Target, flagellin from Erythrobacteraceae: MMPLSQEAASAYRRVDLDARIEASSGEELTRICLEKAVDALGQALAAIEQRPGLVPQEPLSRAHGVVLWLARSVSADNPLSGPLTQFYGGIAATIARNLTRSSPLDLARARGDLKDLLDAARAG

Starting design, a 79-residue minibinder: SNLSPAERAEAADQAQLRDLMEDLIKDLLIVKGLTEDEREEFVSLFMDRFDEKAKPLPAAQLPALFDQVFKEVFEELTQ

Structure prediction before any mutation:
Amino acid sequence: MMPLSQEAASAYRRVDLDARIEASSGEELTRICLEKAVDALGQALAAIEQRPGLVPQEPLSRAHGVVLWLARSVSADNPLSGPLTQFYGGIAATIARNLTRSSPLDLARARGDLKDLLDAARAG
Amino acid sequence: SNLSPAERAEAADQAQLRDLMEDLIKDLLIVKGLTEDEREEFVSLFMDRFDEKAKPLPAAQLPALFDQVFKEVFEELTQ
């Protein structure tokens, strides 16, 4: 049997949890996806640095899938939906070209572009 | 395999998307601060529900389905 003050606090915390989950699902997913893509491209670049000429299929395929998810997740109601979809599509195409032959300069540029967007999302 | 090249490419894309879905839901629940037991139950229900509903849908609709299934499982578990 909980004291009355603990019951009120428990009910209040449940409301916070519901609001937390609902309010942040889309924004948190976008940050999670950007982090995953940046990390996967970083892993690919590290692998190429250790073995020049290697095509690190697993991290590149992971990054490619995440960026496609981001492109598909842009809301049609977002006034930047066209530019964002084009941005993600271009990065996905860059990664796809690197699934058969790696270009560390191209991959580093793609990673930097995603990281710039991630940094901007975190600042907001 | 009896699948055409196009059917094999789509099946591989679907499998890759399902793996991504599982990773995304697990990380989302960690960020939201759910306990390990809460996450295990949520993920199990989420993946079962998502897999069932995703079968007739093109990949472009899967992010919207993710949000829908997330809300459904959340309501089911919080009653």
């Amino acid at each position: 049997m909980m004291p009355l003050s603990q019951e009120a606090a428990s009910a209040y915390r449940r409301v916070d949890l519901d609001a937390r989950i609902e309010a942040s699902s889309g924004e948190e997913l976008t940050r999670i996806c950007l982090e995953k893509a940046v990390d996967a491209l970083g892993q690919a670049l590290a692998a190429i640095e250790q073995r020049p000429g290697l095509v690190p299929q697993e991290p590149l395929s992971r990054a490619h899938g995440v960026v496609l998810w981001l492109a598909r997740s842009v809301s049609a109601d977002n006034p930047l939906s066209g530019p964002l979809t084009q941005f993600y599509g271009g990065i996905a195409a860059t990664i796809a070209r690197n699934l058969t032959r790696s270009s560390p300069l191209d991959l580093a540029r793609a990673r930097g572009d995603l990281k710039d967007l991630l940094d901007a999302a975190r600042a907001g | 395999s009896n699948l055409s090249p196009a059917e094999r490419a789509e099946a591989a894309d679907q499998a890759q998307l399902r793996d991504l879905m599982e990773d995304l839901i697990k990380d989302l629940l960690i960020v939201k601060g759910l306990t390990e037991d809460e996450r295990e139950e949520f993920v199990s229900l989420f993946m079962d529900r998502f897999d069932e509903k995703a079968k007739p849908l093109p990949a472009a609709q899967l992010p919207a389905l993710f949000d829908q299934v997330f809300k459904e499982v959340f309501e089911e578990l919080t009653q």

The site is mostly helical. On the target, Leu29, Ile32, Cys33, Val66 and Trp69 form a hydrophobic surface bordered by Lys36 and Arg72, while Ile21 sits among the polar residues Asp18, Arg20, Ser24 and Glu28. The binder covers this site mainly with helices 1 and 3. All structures and binding effects here are computed rather than measured, so they may be mistaken. Each variant is built on, and compared with, the best design so far, called the template.

## Variant 1: K32E

Let's talk about K32E, which is predicted to hurt binding badly. Binder Lys32, in helix 1, forms a salt bridge with target Glu28, rests against Ile21, and hydrogen bonds to Ser24 and the Arg20 and Ile21 backbone. Glutamate holds no stable contact, and the binder shifts. An acid presumably suits neither Glu28 nor those backbone carbonyls.

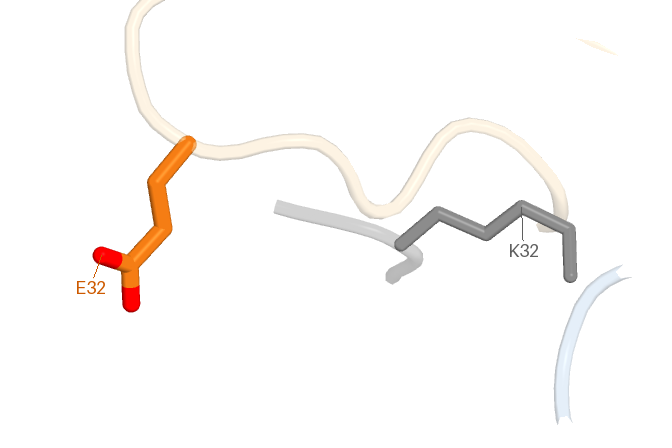
K32E, with the old binder overlaid on the new pose, the old side chain gray and the new one orange; target residues, otherwise blue, are too distant to appear. Each close-up shows one of several predicted models, with close polar atoms joined by dashes; the text counts only contacts that most of the models share.

## Variant 2: A59V

With A59V, binding is expected to stay level with the template. Ala59, in binder helix 3, only grazes target Arg72, whereas valine packs against it. Elsewhere, binder Gln16 loses its hydrogen bond to the target's Ser61 backbone, which may cancel the gain. Ala59 stays.

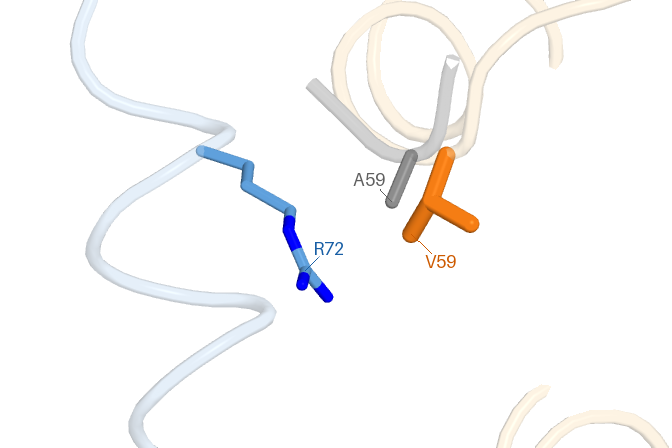
A59V beside target Arg72.

## Variant 3: P63I

For P63I, the prediction is a much looser binder. Pro63, in binder helix 3, sits against target Trp69, Arg72 and Ser73. Isoleucine reaches the same residues, although neighboring binder Leu62 comes off Trp69. The contacts hardly explain so large a drop; perhaps proline's compact ring sets the local geometry.

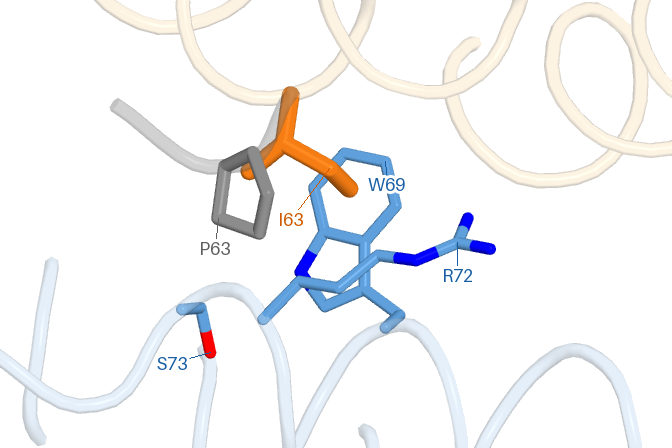
P63I with target Trp69, Arg72 and Ser73.

## Variant 4: L62F+F66I

L62F+F66I probably impairs binding, going by the prediction. In binder helix 3, Leu62 and Phe66 both touch target Trp69, and Phe66 also reaches target Leu29. The new Phe62 finds no lasting partner, and Ile66 keeps only Trp69. Thinner hydrophobic packing is a plausible cause, but either mutation could be responsible.

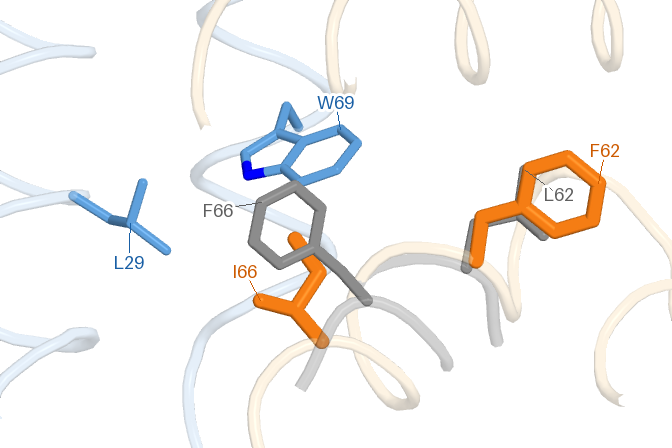
L62F+F66I with target Leu29 and Trp69.

## Variant 5: K32I+A60Y

Next is K32I+A60Y, which is predicted to weaken binding greatly. Binder Ile32 keeps the backbone hydrogen bond to target Arg20, but a hydrocarbon side chain cannot replace lysine's salt bridge or hydrogen bonds. In helix 3, binder Tyr60 only brushes target Arg72, as alanine does. That makes position 32 the likelier cause, without isolating it.

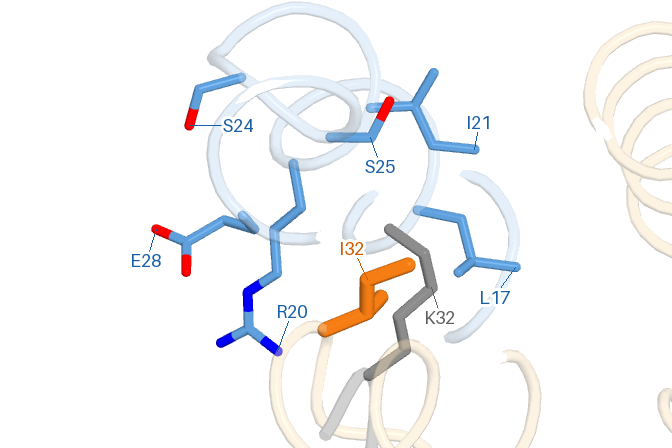
K32I with target Arg20, Ile21, Ser24 and Glu28.

## Variant 6: L28I

Once L28I is introduced, binding is expected to fall far below the template's. Leu28, in binder helix 1, lies against target Ile32, while isoleucine meets target Leu29 instead. Binder Val31, Leu62 and Phe66 also lose packing. Branching next to the backbone may unsettle the fit across the hydrophobic surface, even with no change in size.

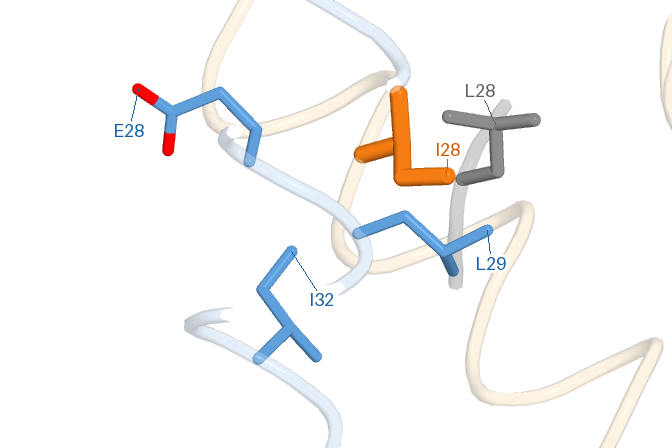
L28I with target Glu28, Leu29 and Ile32.

## Variant 7: L28R

The computed verdict on L28R is much looser binding. It puts a long, charged side chain where binder Leu28 meets target Ile32. The binder cannot be placed reliably, so the new contacts are unknown, but burying a charge there would probably be costly.

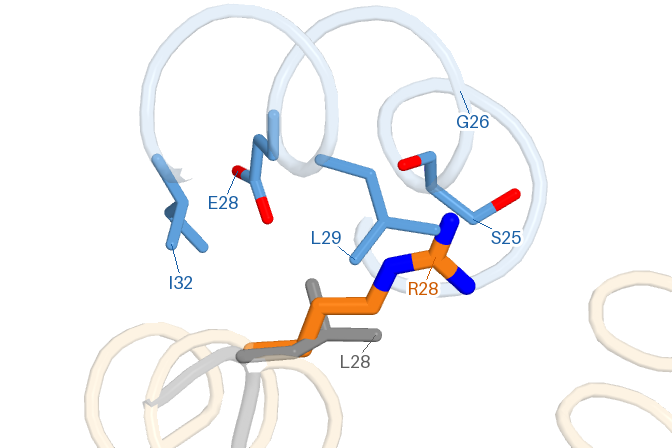
L28R overlaid on the earlier design's pose, with target Ser25, Glu28, Leu29 and Ile32.

## Variant 8: K32S+D67H

K32S+D67H probably impairs binding severely, as modelled. Serine is uncharged and cannot reproduce the salt bridge from binder Lys32 to target Glu28. Binder Asp67, in helix 3, only skims target Ser25 in the template. No dependable pose emerges, so blaming the lost lysine is an inference.

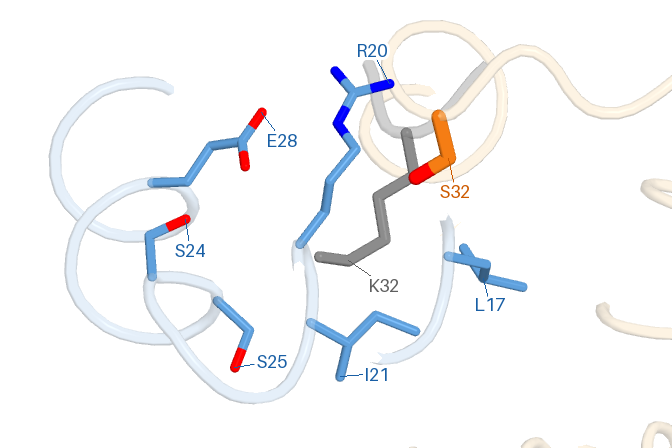
K32S with target Arg20, Ile21, Ser24 and Glu28.

## Variant 9: K32M+F66I

Consider K32M+F66I, which is predicted to hurt binding a great deal. Methionine approaches the length of binder Lys32 but lacks its charged tip, and isoleucine removes the Phe66 ring that spans target Leu29 and Trp69. Both parts of the interface may suffer, though the pose is too uncertain to tell.

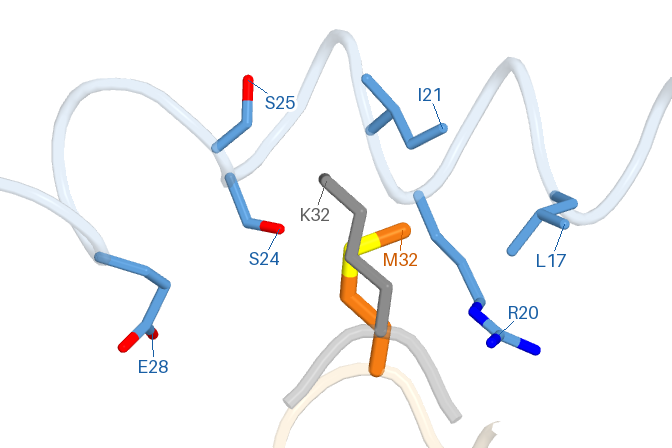
K32M with target Arg20, Ile21, Ser24 and Glu28.

## Variant 10: D23E+L28V

With D23E+L28V, binding is expected to decrease. In binder helix 1, Asp23 scarcely reaches target Lys36, while the longer glutamate packs against it and forms a salt bridge. Binder Val28 keeps target Ile32 and adds target Leu29. These gains do not explain the loss, though valine shares isoleucine's branching and may fit poorly for the same reason.

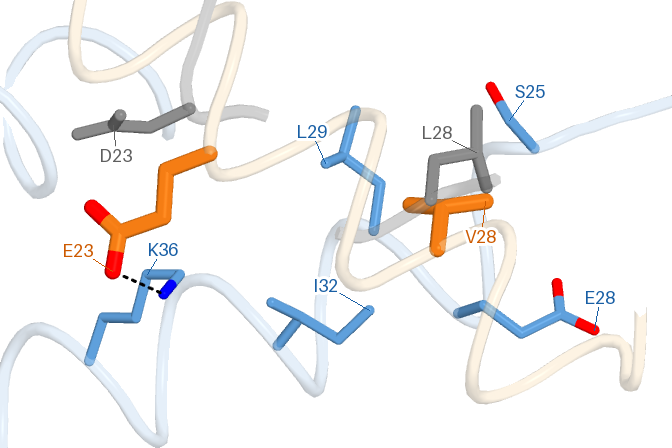
D23E+L28V with target Leu29, Ile32 and Lys36.

## Variant 11: M21A

For M21A, the prediction is a tighter binder. Met21, in binder helix 1, rests on target Trp69, and alanine still makes that contact. Binder Phe70 also gains packing against target Ser25. A small, helix-favoring residue may let the surfaces settle together without having to immobilize a flexible side chain. M21A joins the template.

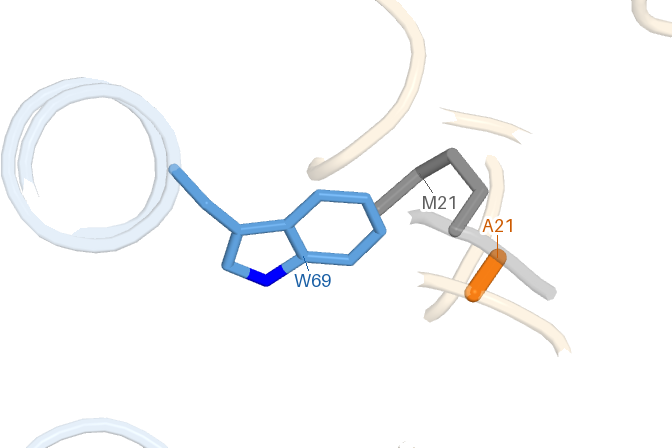
M21A beside target Trp69.

## Variant 12: F74D

F74D probably makes no difference to predicted binding. In the new template, Phe74 of binder helix 3 covers target Leu17 and Ile21. Aspartate keeps Ile21 but brings its negative charge close to target Asp18. Meanwhile, binder Lys32 gains hydrogen bonds to target Ser25 and the Ala23 backbone, which may compensate. The mutation is not kept.

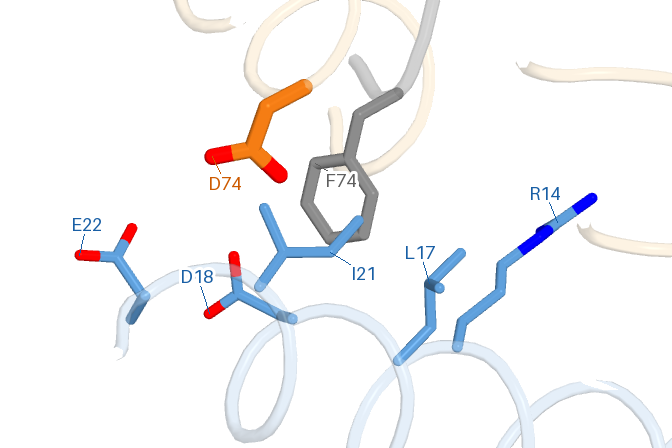
F74D with target Leu17, Asp18 and Ile21.

## Variant 13: A60E

Now take A60E, which is predicted to leave binding unchanged. Binder Ala60 already packs against target Arg72 in this template, and glutamate does the same without forming a salt bridge. A nearby opposite charge apparently adds little by itself, and Ala60 remains.

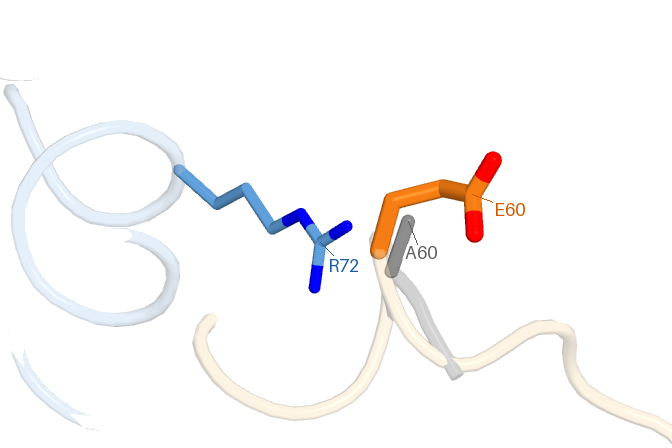
A60E beside target Arg72.

## Variant 14: F66L

Once F66L is made, binding is expected to match the template's. Leucine at binder position 66 touches both target Leu29 and Trp69, just as phenylalanine does. This suggests that hydrophobic reach to both matters more than aromaticity. The template keeps Phe66.

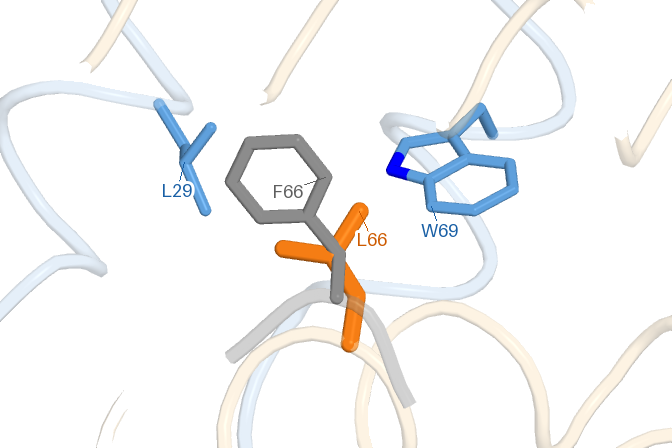
F66L with target Leu29 and Trp69.

## Variant 15: L17D+F66K

L17D+F66K comes out far looser in the prediction. Binder Leu17, in helix 1, lightly touches target Trp69 and Arg72, while binder Phe66 lies against target Leu29 and Trp69. The variant has no trustworthy pose. Charges around this hydrophobic patch are probably unfavorable, but the two effects cannot be separated.

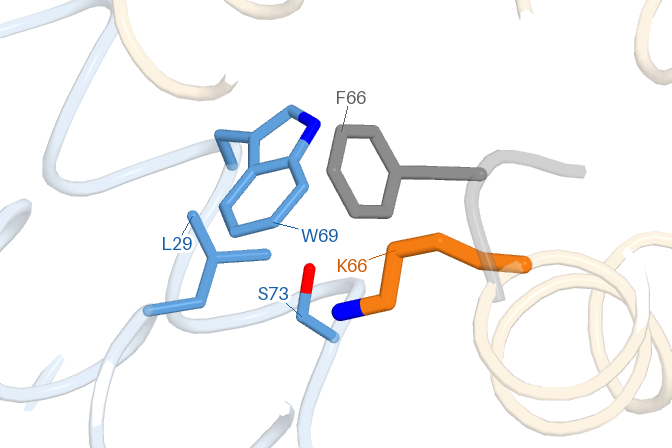
F66K with target Leu29, Trp69 and Ser73.

## Variant 16: F74G+T78W

F74G+T78W probably leaves binding about the same, as modelled. Binder Gly74 gives up the ring's packing on target Leu17 and only grazes Ile21. A turn further along, binder Thr78 has only a faint contact with target Arg14, whereas tryptophan packs against target Ile21. One ring may stand in for the other. Neither mutation is carried forward.

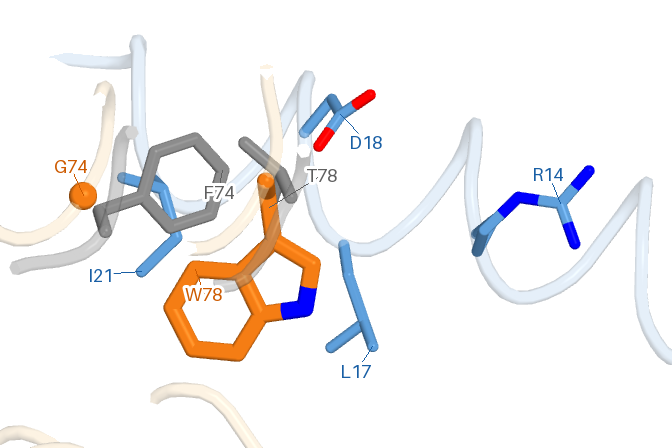
F74G+T78W with target Arg14, Leu17, Asp18 and Ile21.

## Variant 17: L17M+F74A

Let's look at L17M+F74A, which is predicted to help binding. Where binder Leu17 makes only glancing contact, methionine packs against target Gly65 and Trp69. Binder Ala74 loses target Leu17 but keeps Ile21, and binder Lys32 gains a hydrogen bond to the target's Ala23 backbone. Flexible methionine may fill the space beside the glycine, although neither mutation is tested alone. Both enter the template.

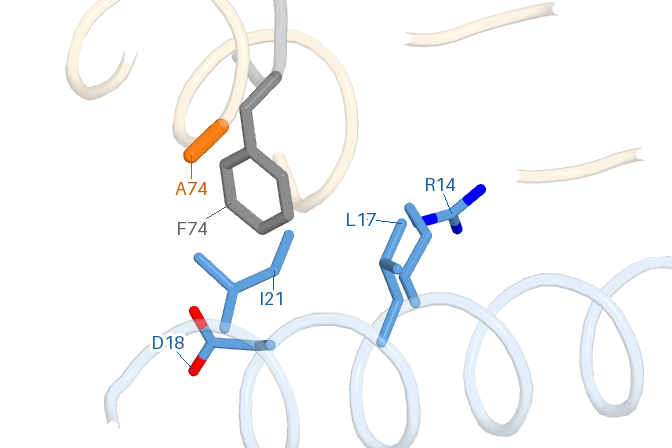
F74A with target Arg14, Leu17, Asp18 and Ile21.

## Variant 18: L28H+P63F

With L28H+P63F, binding is expected to drop sharply. Binder His28 only skims target Glu28 and Ile32, in place of leucine's packing on Ile32. Binder Phe63 keeps target Trp69 and Ser73 but loses Arg72. The pose moves, and binder Asp27 and Val31 also leave target Ile32. The larger rings plausibly disturb a close fit, though their shares are unknown.

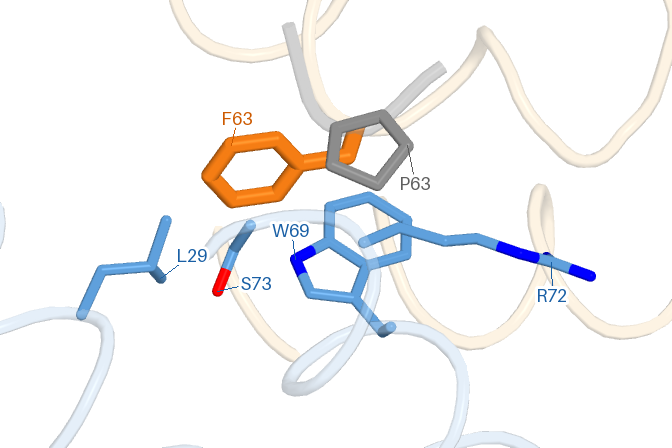
P63F with target Leu29, Trp69, Arg72 and Ser73.

## The resulting design

The best design overall carries L17M+M21A+F74A and is predicted to bind far better than the start, with a confidently modelled interface.

Its sequence: SNLSPAERAEAADQAQMRDLAEDLIKDLLIVKGLTEDEREEFVSLFMDRFDEKAKPLPAAQLPALFDQVFKEVAEELTQ

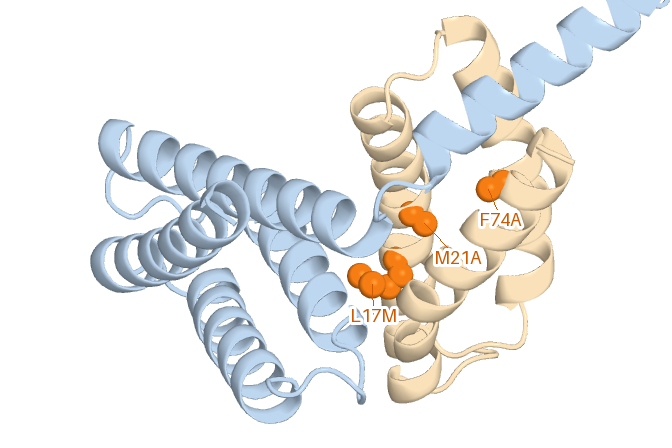
The final complex, with the target pale blue, the binder pale orange and side chains that differ from the start as orange spheres.

The predictions favor a closely fitted hydrophobic face with a positive anchor beside it. That anchor is binder Lys32, which pairs with target Glu28 and donates hydrogen bonds to the backbone around target Ile21. Binder Leu28 is the preferred partner for target Ile32, and binder Pro63 for target Trp69, Arg72 and Ser73. Binder position 66 takes phenylalanine or leucine, spanning target Leu29 and Trp69. Binder Leu20, Leu24, Asp27 and Val31 also line the interface, but are never varied.

Around target Trp69, the models prefer a small alanine at binder position 21, and methionine at 17 when accompanied by Ala74. Binder positions 59, 60, 74 and 78 look more forgiving. On these predictions, avoid replacing Lys32, putting beta-branched or polar residues at 28, enlarging Pro63, or adding charges to the hydrophobic face.